# Side-chain replacements in an antibody Fv against a Neocallimastigaceae protein

The target is an AMP-activated protein kinase glycogen-binding domain-containing protein from Neocallimastigaceae.

Target sequence: MTKQQNKNLQPVLFRWKFGGKKVFLTGTFDNWQVSVPMMLDPEAPEEHIATLYLDRSKTHEFKFIVDGTWRLSADFETCDDHSGNFNNVLYPLPPQLLQHRFSHSKMNYAIPNRR

Starting Fv, numbered sequentially along each chain: VH: EVQLQESGPSLVKPSQTLSLTCSVTGDSITSSLWSWIRKFPGNKLEYMGYISYLGRTYYHPSLKSRISITRDTSKNQYYLQLNSVTTEDTATYYCASGALTVWGAGTTVTVSS VL: DIVLTQSPATLSVTPGDSVSLSCRASQSVNGDLHWYQQKSHESPRLLIKYATTSASGIPSRFSGSGSGTDFTLSINSVETEDFGMYFCQQLNSRLSTFGGGTKLEIK

Here is the predicted structure of the unmutated complex.
């Protein structure tokens, strides 16, 4: 578990820019337990952020909970959950990007905002 | 500020390929999803498909056999190709950010003999 | 596809009137619904995101409500600049779908 995840782990900045007071992130990475609070971005005080270290060789499905209501973000791709609903999704990075360590902050799925 | 601008022909003959370009300024096309949407006469909107940060595409099922969305990251442009057009493809074509918060001005394409 | 039905198709009003525009989804989209305004020869302009949240720079007379399958855009005291087309869009599927639109026109 730890060695493979460490080899492919990358920081992923999640951003919710669509309003709300209390925002959580949940998904396959926390077993859907709604355990990731999102905090206001000091540099964009109406937007919420969270950074997770994720194994980017795997698919990660997720959703946002905004003031108690489940939401999909339009900034991420979506996929079927095969029960009539949909989740946001991050697909695996190609192996060459994992091997080279993406050195730019240009990866789109919650890319860190470096001011 | 992100800005999008469509370019391409305004008239295409049936059975030909419609090709459009979206030029993006103010953001890199590798940092987001980028979409093509069209509005038919009568004001119906159709989400045609998108290209993602890694070049993954997803298309409306009704267009899947005829549509291609591609990009050129060095020019910061992405493209629409729609093959074998008919008069039913007459529409105003828009490029837009994935969240659809920013739209291009739109380009009207007429398909007629 | 998730079908969005907007009603009425046309709404004729006098400036100063308050109006409500309806968008009904064929299945629940939770709160994943946007509202757009489109004036003649312009691109769509985002008004309301996720059913209830005003987009940046949108006048306070615009508000959104609803969840699940029934959504409403309200315009409190219509101004002459508000005439045009209004569309809803759902974002609870792999590709968005749009409503057929409501034309807001001067009476």
């Amino acid at each position: 578990m730890t060695k493979q995840q460490n080899k492919n782990l990358q920081p992923v900045l999640f951003r919710w820019k669509f309003g709300g007071k209390k925002v959580f992130l949940t998904g396959t990475f926390d077993n859907w337990q709604v355990s990731v609070p999102m905090m206001l971005d000091p540099e964009a005080p109406e937007e919420h952020i969270a950074t997770l270290y994720l194994d980017r060789s795997k698919t990660h499905e997720f959703k946002f909970i905004v003031d108690g209501t489940w939401r999909l973000s339009a900034d991420f791709e979506t996929c079927d959950d095969h029960s009539g609903n949909f989740n946001n999704v991050l697909y695996p990075l190609p192996p060459q990007l994992l091997q080279h360590r993406f050195s730019h902050s240009k990866m789109n799925y919650a890319i860190p905002n470096r001011r | 500020e992100v800005q999008l601008q469509e370019s391409g022909p305004s008239l295409v003959k049936p059975s030909q390929t419609l090709s459009l370009t979206c030029s993006v300024t103010g953001d890199s096309i590798t940092s987001s999803l980028w979409s093509w949407i069209r509005k038919f006469p009568g004001n119906k909107l159709e989400y045609m498909g998108y290209i993602s940060y890694l070049g993954r595409t997803y298309y409306h099922p009704s267009l899947k056999s005829r549509i291609s969305i591609t990009r050129d990251t060095s020019k910061n442009q992405y493209y629409l190709q729609l093959n074998s057009v008919t008069t039913e493809d007459t529409a105003t074509y828009y490029c837009a950010s994935g969240a659809l918060t920013v739209w291009g001005a739109g380009t009207t394409v007429t398909v007629s003999s | 596809d998730i079908v969005l039905t907007q009603s009425p198709a046309t709404l004729s009003v006098t400036p100063g009137d308050s109006v409500s525009l309806s968008c009904r989804a064929s299945q629940s989209v939770n709160g994943d619904l946007h509202w757009y305004q489109q004036k003649s020869h312009e691109s769509p302009r985002l008004l309301i995101k996720y059913a209830t949240t005003s987009a940046s720079g949108i006048p306070s007379r615009f508000s959104g409500s609803g969840s699940g399958t029934d959504f409403t855009l309200s315009i409190n005291s219509v101004e002459t600049e508000d005439f045009g087309m209004y569309f809803c869009q759902q974002l609870n599927s792999r590709l968005s779908t749009f409503g057929g639109g409501t034309k807001l026109e001067i009476k």

All structures and binding outcomes described here come from computational prediction, and none has been measured.

## 1. L:D32Y and L:R94H

Introduced together, L:D32Y and L:R94H give a predicted affinity that is severely compromised. (L: and H: mark the binder's light and heavy chains; unprefixed residues belong to the target.) In the starting design, L:D32 of CDR-L1 lies against R71 and L72 and hydrogen-bonds to the L72 backbone, while L:R94 of CDR-L3 rests on C79 and F86. The variant cannot be placed reliably on the target, so its contacts are unknown and neither replacement can be blamed individually. The starting design remains the running best.

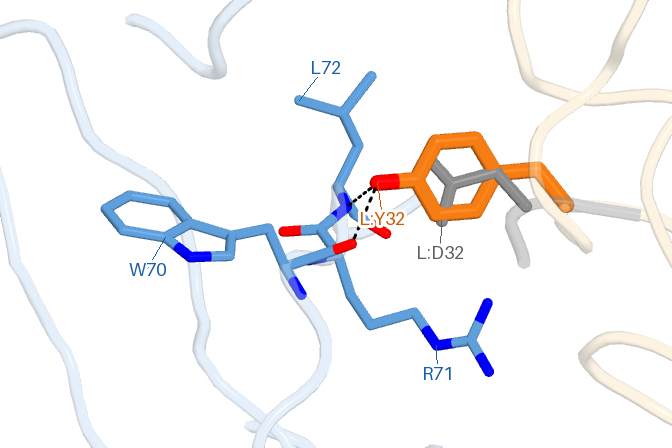
The site of L:D32Y beside W70, R71 and L72, with the old side chain in gray, the new in orange and target residues in blue. Only one of the repeated predictions is pictured each time, with dashes for its possible hydrogen bonds; a bond that most other predictions lack is treated as absent in the text.

## 2. H:Y50R and L:N30D

With H:Y50R and L:N30D, the binder is predicted to hold the target less avidly. H:Y50 of CDR-H2 both contacts and hydrogen-bonds to E77, whereas arginine only grazes E77 and T78, despite its complementary charge. In CDR-L1, L:N30 skirts W70 and R71, and aspartate is equally peripheral near K63 and W70. Losing the tyrosine's hold on E77 is a plausible cause, but the pairing prevents a firm assignment.

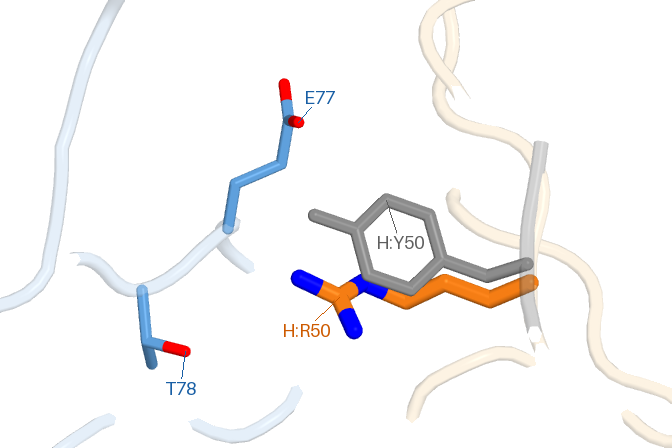
H:Y50R shown with target residues E77 and T78.

## 3. L:Y50L

The model flags L:Y50L for a possible loss of affinity. This CDR-L2 tyrosine sits against W16, F18, R71 and L72 and hydrogen-bonds to the backbone of L72 and A74. Leucine keeps the first three contacts but has no polar group to offer the backbone. L:D32 also loses its bond to L72, gaining a salt bridge with R71 instead. Hydrophobic bulk alone therefore seems insufficient here.

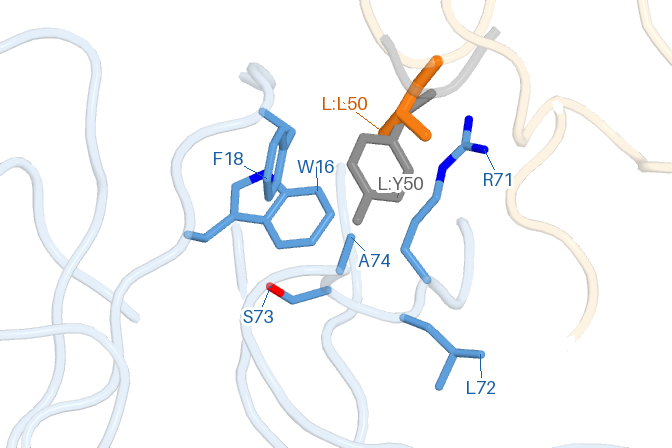
L:Y50L among W16, F18, R71, L72, S73 and A74.

## 4. L:D32E

For binding to the target, L:D32E is predicted to be harmful. Glutamate preserves the charge and both interactions with L72, but no longer lies against R71. Meanwhile H:A99, L:Y50 and L:L91 all lose interactions with A74, and new heavy-chain contacts with F18, L90 and P112 do not compensate. The extra methylene may shift the binder off the target loop that carries A74.

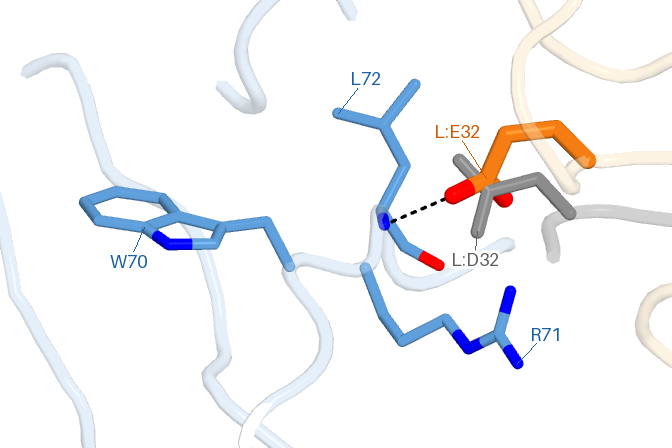
L:D32E next to W70, R71 and L72.

## 5. L:N92Y

Placed in CDR-L3, L:N92Y gives a lower computed affinity. The asparagine rests against L72; tyrosine instead reaches F86 and hydrogen-bonds to N85. At the same time, L:D32 loses its contact with R71 and its bond to the L72 backbone. The ring appears to gain its new partners at the expense of a more valuable grip around L72.

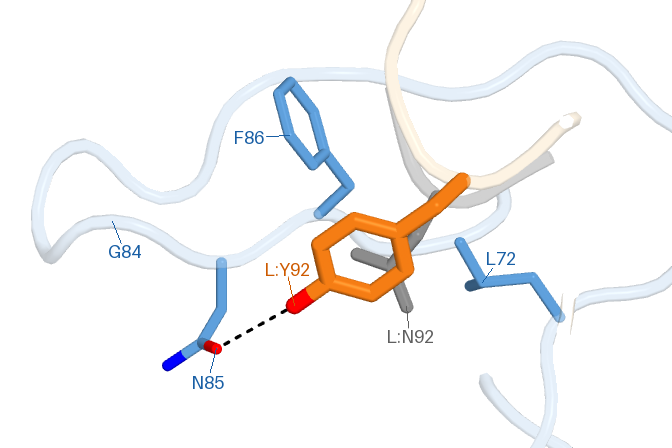
L:N92Y with L72, G84, N85 and F86.

## 6. H:S31N

With H:S31N, the binder is expected to bind much as before. This CDR-H1 position lies at the rim of the interface, where serine brushes N108 and I111 and asparagine brushes P112. Exchanging one small polar residue for another probably matters little when neither engages the target closely. The replacement is not retained.

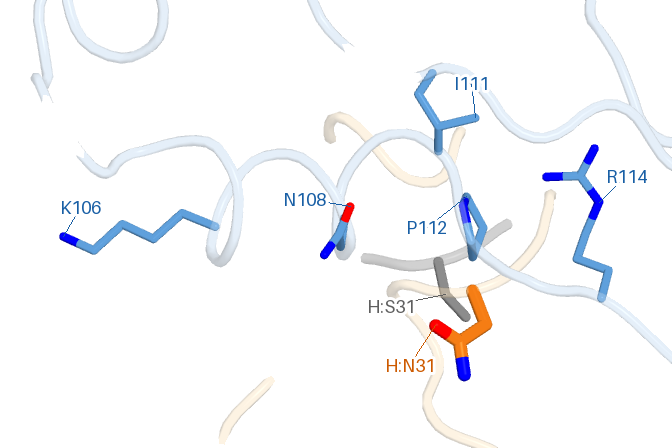
H:S31N near N108, I111 and P112.

## 7. L:S93T

L:S93T is flagged for a predicted drop in affinity. L:S93 of CDR-L3 contacts F86 and hydrogen-bonds to T78 through its backbone, whereas threonine makes only glancing contact with T78. L:D32 again loses its hold on R71 and the L72 backbone. Threonine branches close to the main chain, and its added methyl group may disturb how the loop sits against the target.

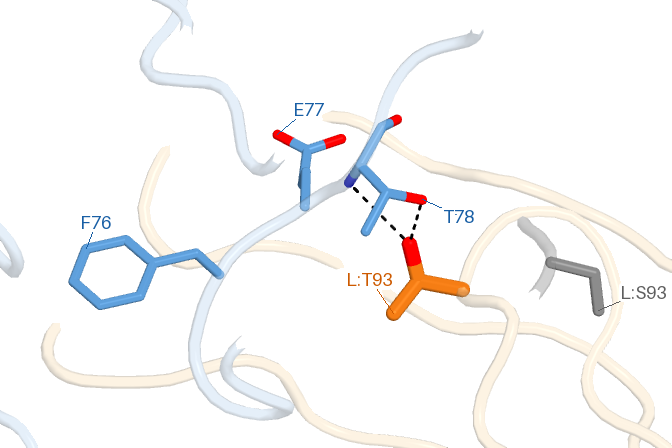
L:S93T with F76, E77 and T78, the old binder superimposed on the new pose.

## 8. L:K49L

In the binding prediction, L:K49L is beneficial. This framework lysine, just before CDR-L2, lies against F18 and hydrogen-bonds to the K17 backbone. Leucine gives up the bond but keeps F18, which H:A99 of CDR-H3 now touches as well. H:L33 gains a contact with D75, while the contacts of L:D32 with R71 and L:R94 with C79 lapse. A neutral, hydrophobic side chain plausibly suits the aromatic F18 and avoids placing a positive charge near K17. This design becomes the running best.

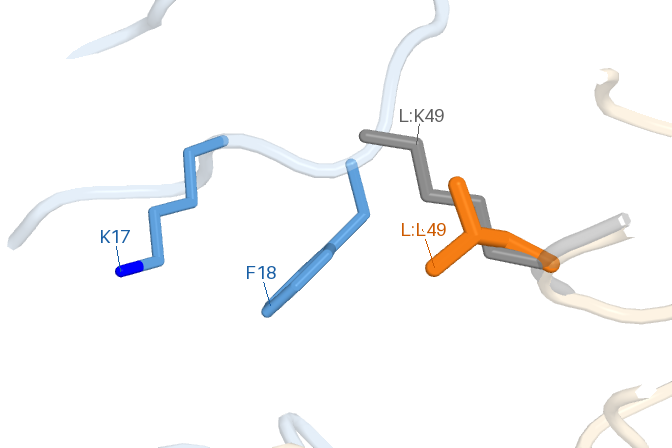
L:K49L beside K17 and F18.

## 9. L:S93T with L:L49 in place

Introduced into the new running best, L:S93T gives a predicted affinity that is again compromised. Threonine keeps the F86 contact this time, but the backbone bond to T78 is still lost. Its neighbors suffer too: L:N92 leaves L72, L:R94 leaves F86, and L:D32 loses its bond to the L72 backbone. The same result on two backgrounds suggests that this loop accommodates the branched side chain poorly.

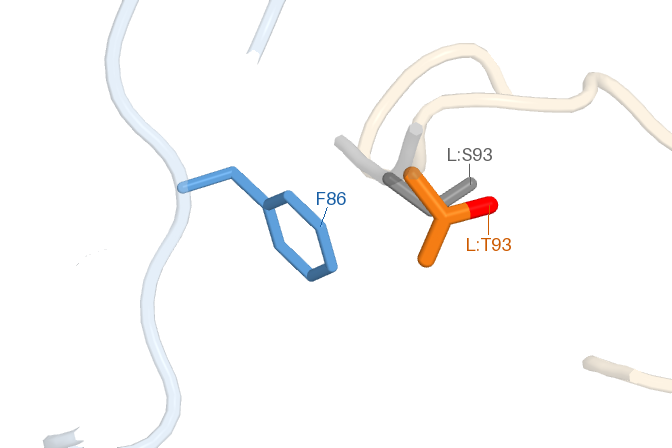
L:S93T and target residue F86.

## 10. H:Y53R

With H:Y53R, the binder may well bind just as before, according to the model. In the running best, this CDR-H2 tyrosine lies against L90. Arginine instead hydrogen-bonds to the D75 backbone, while H:L33 loses its contact with D75. The polar gain seems roughly to balance the lost packing, and the running best keeps its tyrosine.

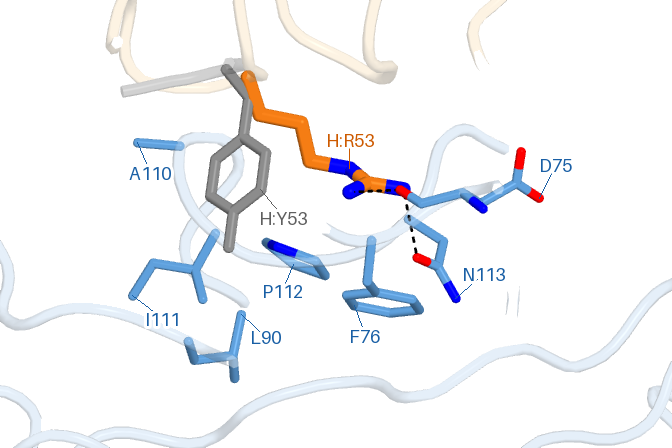
H:Y53R with surrounding target residues, including D75, F76, L90 and I111.

## 11. L:N92F

The prediction for L:N92F points to a loss of affinity. Like tyrosine at this position, phenylalanine abandons L72 for F86. The bonds from L:D32 to L72 and from L:S93 to T78 disappear, as does the contact of L:L91 with A74. Since both aromatic residues fare poorly, the likely problem is the bulky ring drawing away from L72, with or without a hydroxyl group.

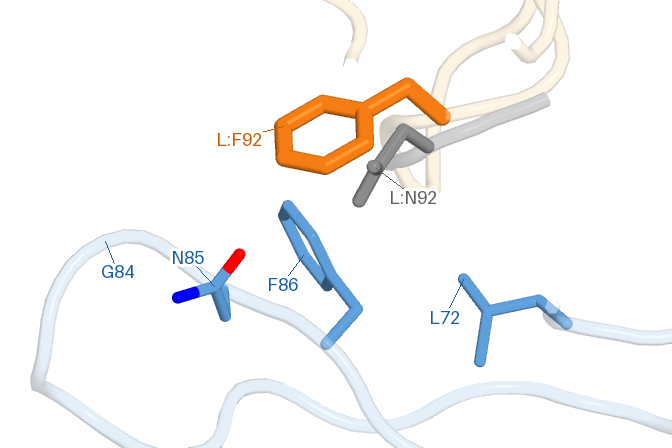
L:N92F with L72, G84, N85 and F86.

## 12. H:R56L

For modelled binding, H:R56L is detrimental. The CDR-H2 arginine forms a salt bridge with E77 and lies against Y91. Leucine makes no persistent contact with the target, and L:R94 also loses F86. Shorter and uncharged, leucine presumably lacks both the reach and the electrostatic attraction that suit arginine to this site.

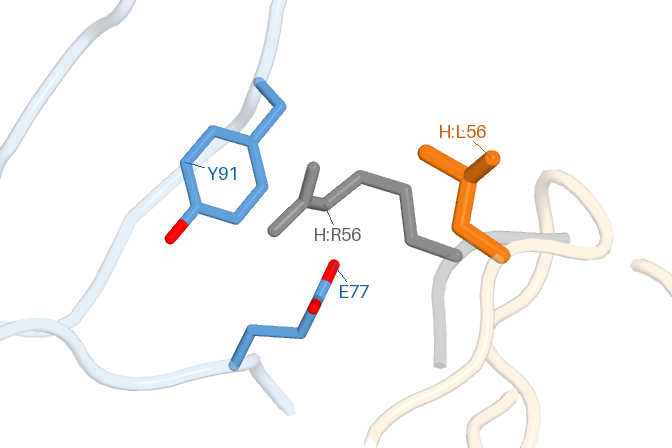
H:R56L near E77 and Y91.

## 13. H:Y53R and H:G98D

Introduced together, H:Y53R and H:G98D give an improved predicted affinity. H:R53 trades the tyrosine's contact with L90 for a bond to the D75 backbone and contacts with I111 and P112. In CDR-H3, H:G98 only skims A74, whereas aspartate forms a salt bridge with K17, although it also comes close to the like-charged D75. H:L33 loses D75 and F76, and H:L54 loosens from L93.

Because H:Y53R alone was neutral on this background, the gain probably depends on the aspartate, either by itself or in concert with the arginine. Both replacements enter the running best.

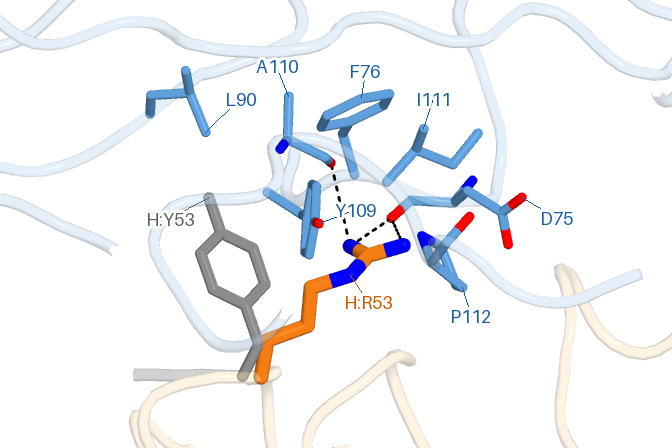
H:Y53R with neighboring target residues, including D75, L90, I111 and P112.

## 14. H:L54N

With H:L54N, the binder is expected to engage the target less avidly. In the running best, this CDR-H2 leucine has only a faint contact with L93, and asparagine has no lasting partner. A polar amide may be a poor neighbor for the hydrophobic L93, but so small a change in contacts explains little. The leucine stays.

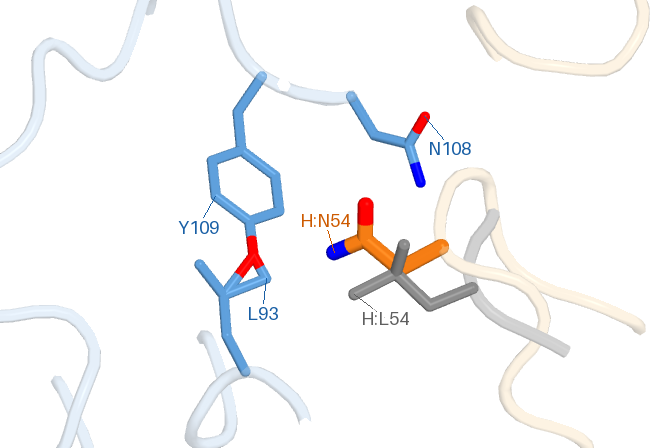
H:L54N near L93, N108 and Y109.

## 15. H:S28F

The model flags H:S28F for a possible gain in affinity. Neither serine nor phenylalanine at this CDR-H1 position makes sustained contact with the target, so the contacts do not explain the result. An indirect effect on the loop's conformation is conceivable. H:F28 is carried into the running best.

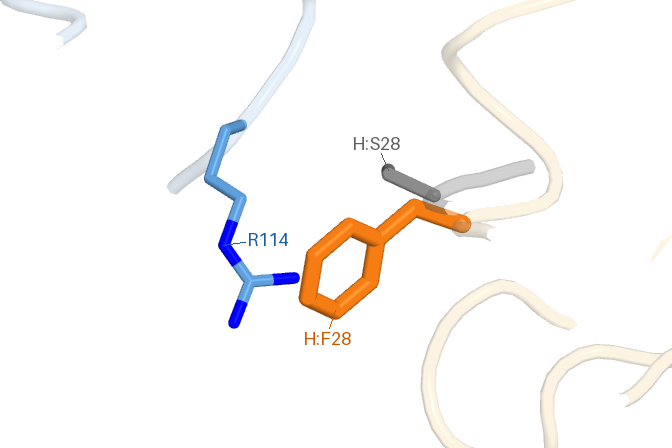
H:S28F shown with target residue R114.

## 16. H:R56I and L:L49R

For binding to the target, H:R56I combined with L:L49R is predicted to be very harmful. In the running best, H:R56 rests on Y91 and L:L49 on F18. The variant adopts a different pose, in which H:I56 meets I65, G68 and W70 and L:R49 has no stable partner. Removing arginine from H:56 and restoring a positive charge at L:49 both run against earlier results, but their contributions cannot be separated here.

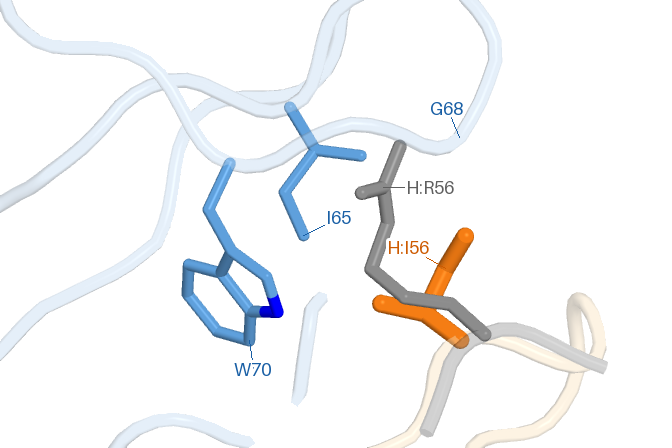
H:R56I with I65, G68 and W70, the old binder superimposed on the new pose.

## 17. L:L91I

Introduced into CDR-L3, L:L91I gives a sharply reduced computed affinity. Leucine lightly touches L72 and A74, and isoleucine sits more firmly against A74. Along the loop, L:R94 shifts from F86 to T78, while H:S31 gains a contact with P112. Moving the branch point toward the backbone may strain CDR-L3, although these modest changes do not account for so large a loss.

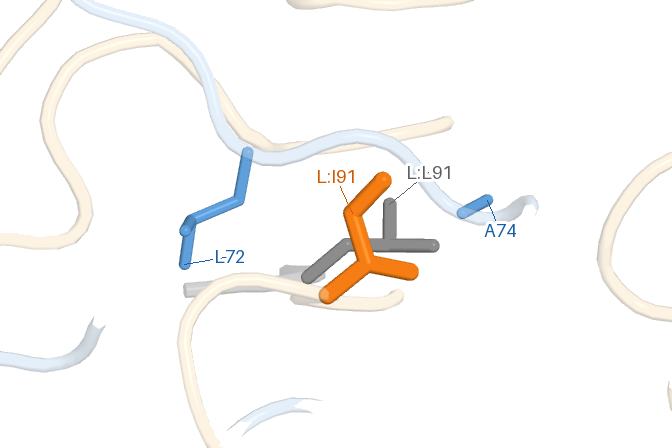
L:L91I beside L72 and A74.

## 18. L:N92Q

With L:N92Q, the binder is predicted to bind about as well as the running best. Unlike the aromatic replacements, glutamine reaches F86 while keeping the asparagine's contact with L72, which may be why it is tolerated. The backbones of L:Q92, L:S93 and L:R94 all gain hydrogen bonds to T78, but L:R94 loses F86 and H:S52 loses E77. The added bonds bring no net advantage, and L:N92 is kept.

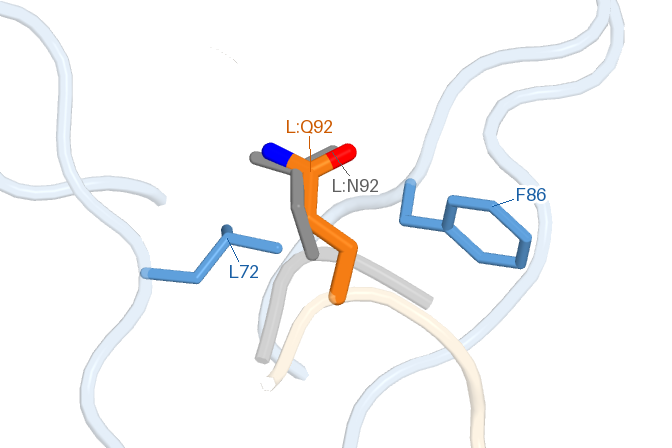
L:N92Q with L72 and F86.

## The best design and what the target favors

The best design overall is design 15, which carries L:K49L, H:Y53R, H:G98D and H:S28F. Its predicted binding is far better than that of the starting Fv, and its interface is modelled with confidence.

Final sequence: VH: EVQLQESGPSLVKPSQTLSLTCSVTGDFITSSLWSWIRKFPGNKLEYMGYISRLGRTYYHPSLKSRISITRDTSKNQYYLQLNSVTTEDTATYYCASDALTVWGAGTTVTVSS VL: DIVLTQSPATLSVTPGDSVSLSCRASQSVNGDLHWYQQKSHESPRLLILYATTSASGIPSRFSGSGSGTDFTLSINSVETEDFGMYFCQQLNSRLSTFGGGTKLEIK

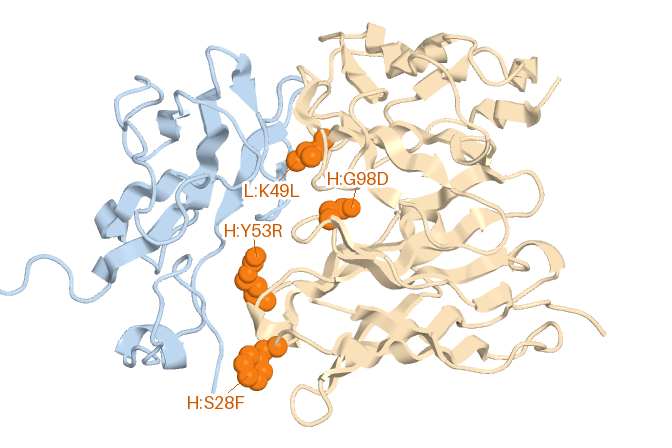
The whole final complex, with the target in pale blue, the binder in pale orange and side chains that differ from the start as orange spheres.

The predictions favor a binder that grips the target loop from L72 to E77 and covers the adjacent W16 and F18. On the light chain, this calls for tyrosine at L:50 and a short aspartate at L:32, both hydrogen-bonded to the loop's backbone, with a hydrophobic leucine at L:49 against F18. CDR-L3 does best with leucine at L:91, an amide that stays on L72 at L:92, and serine at L:93. L:R94 covers C79 and F86, though it was never changed alone.

On the heavy chain, H:L33, H:Y50 and H:S52 surround E77, and the long H:R56 reaches Y91. The predictions favor arginine at H:53, which forms a salt bridge with D75 in the final model, when it is paired with aspartate at H:98. That aspartate's bridge to K17 is not among the final contacts, where the H:A99 backbone bonds to K17 instead. Leucine at H:54 and phenylalanine at H:28 are preferred for less clear reasons.

The models disfavor aromatic rings at L:92, β-branched residues at L:91 and L:93, a longer acid at L:32, aliphatic residues at L:50 and H:56, and probably positive charge at L:49. New contacts elsewhere generally do not repay a weakened hold on L72 and A74.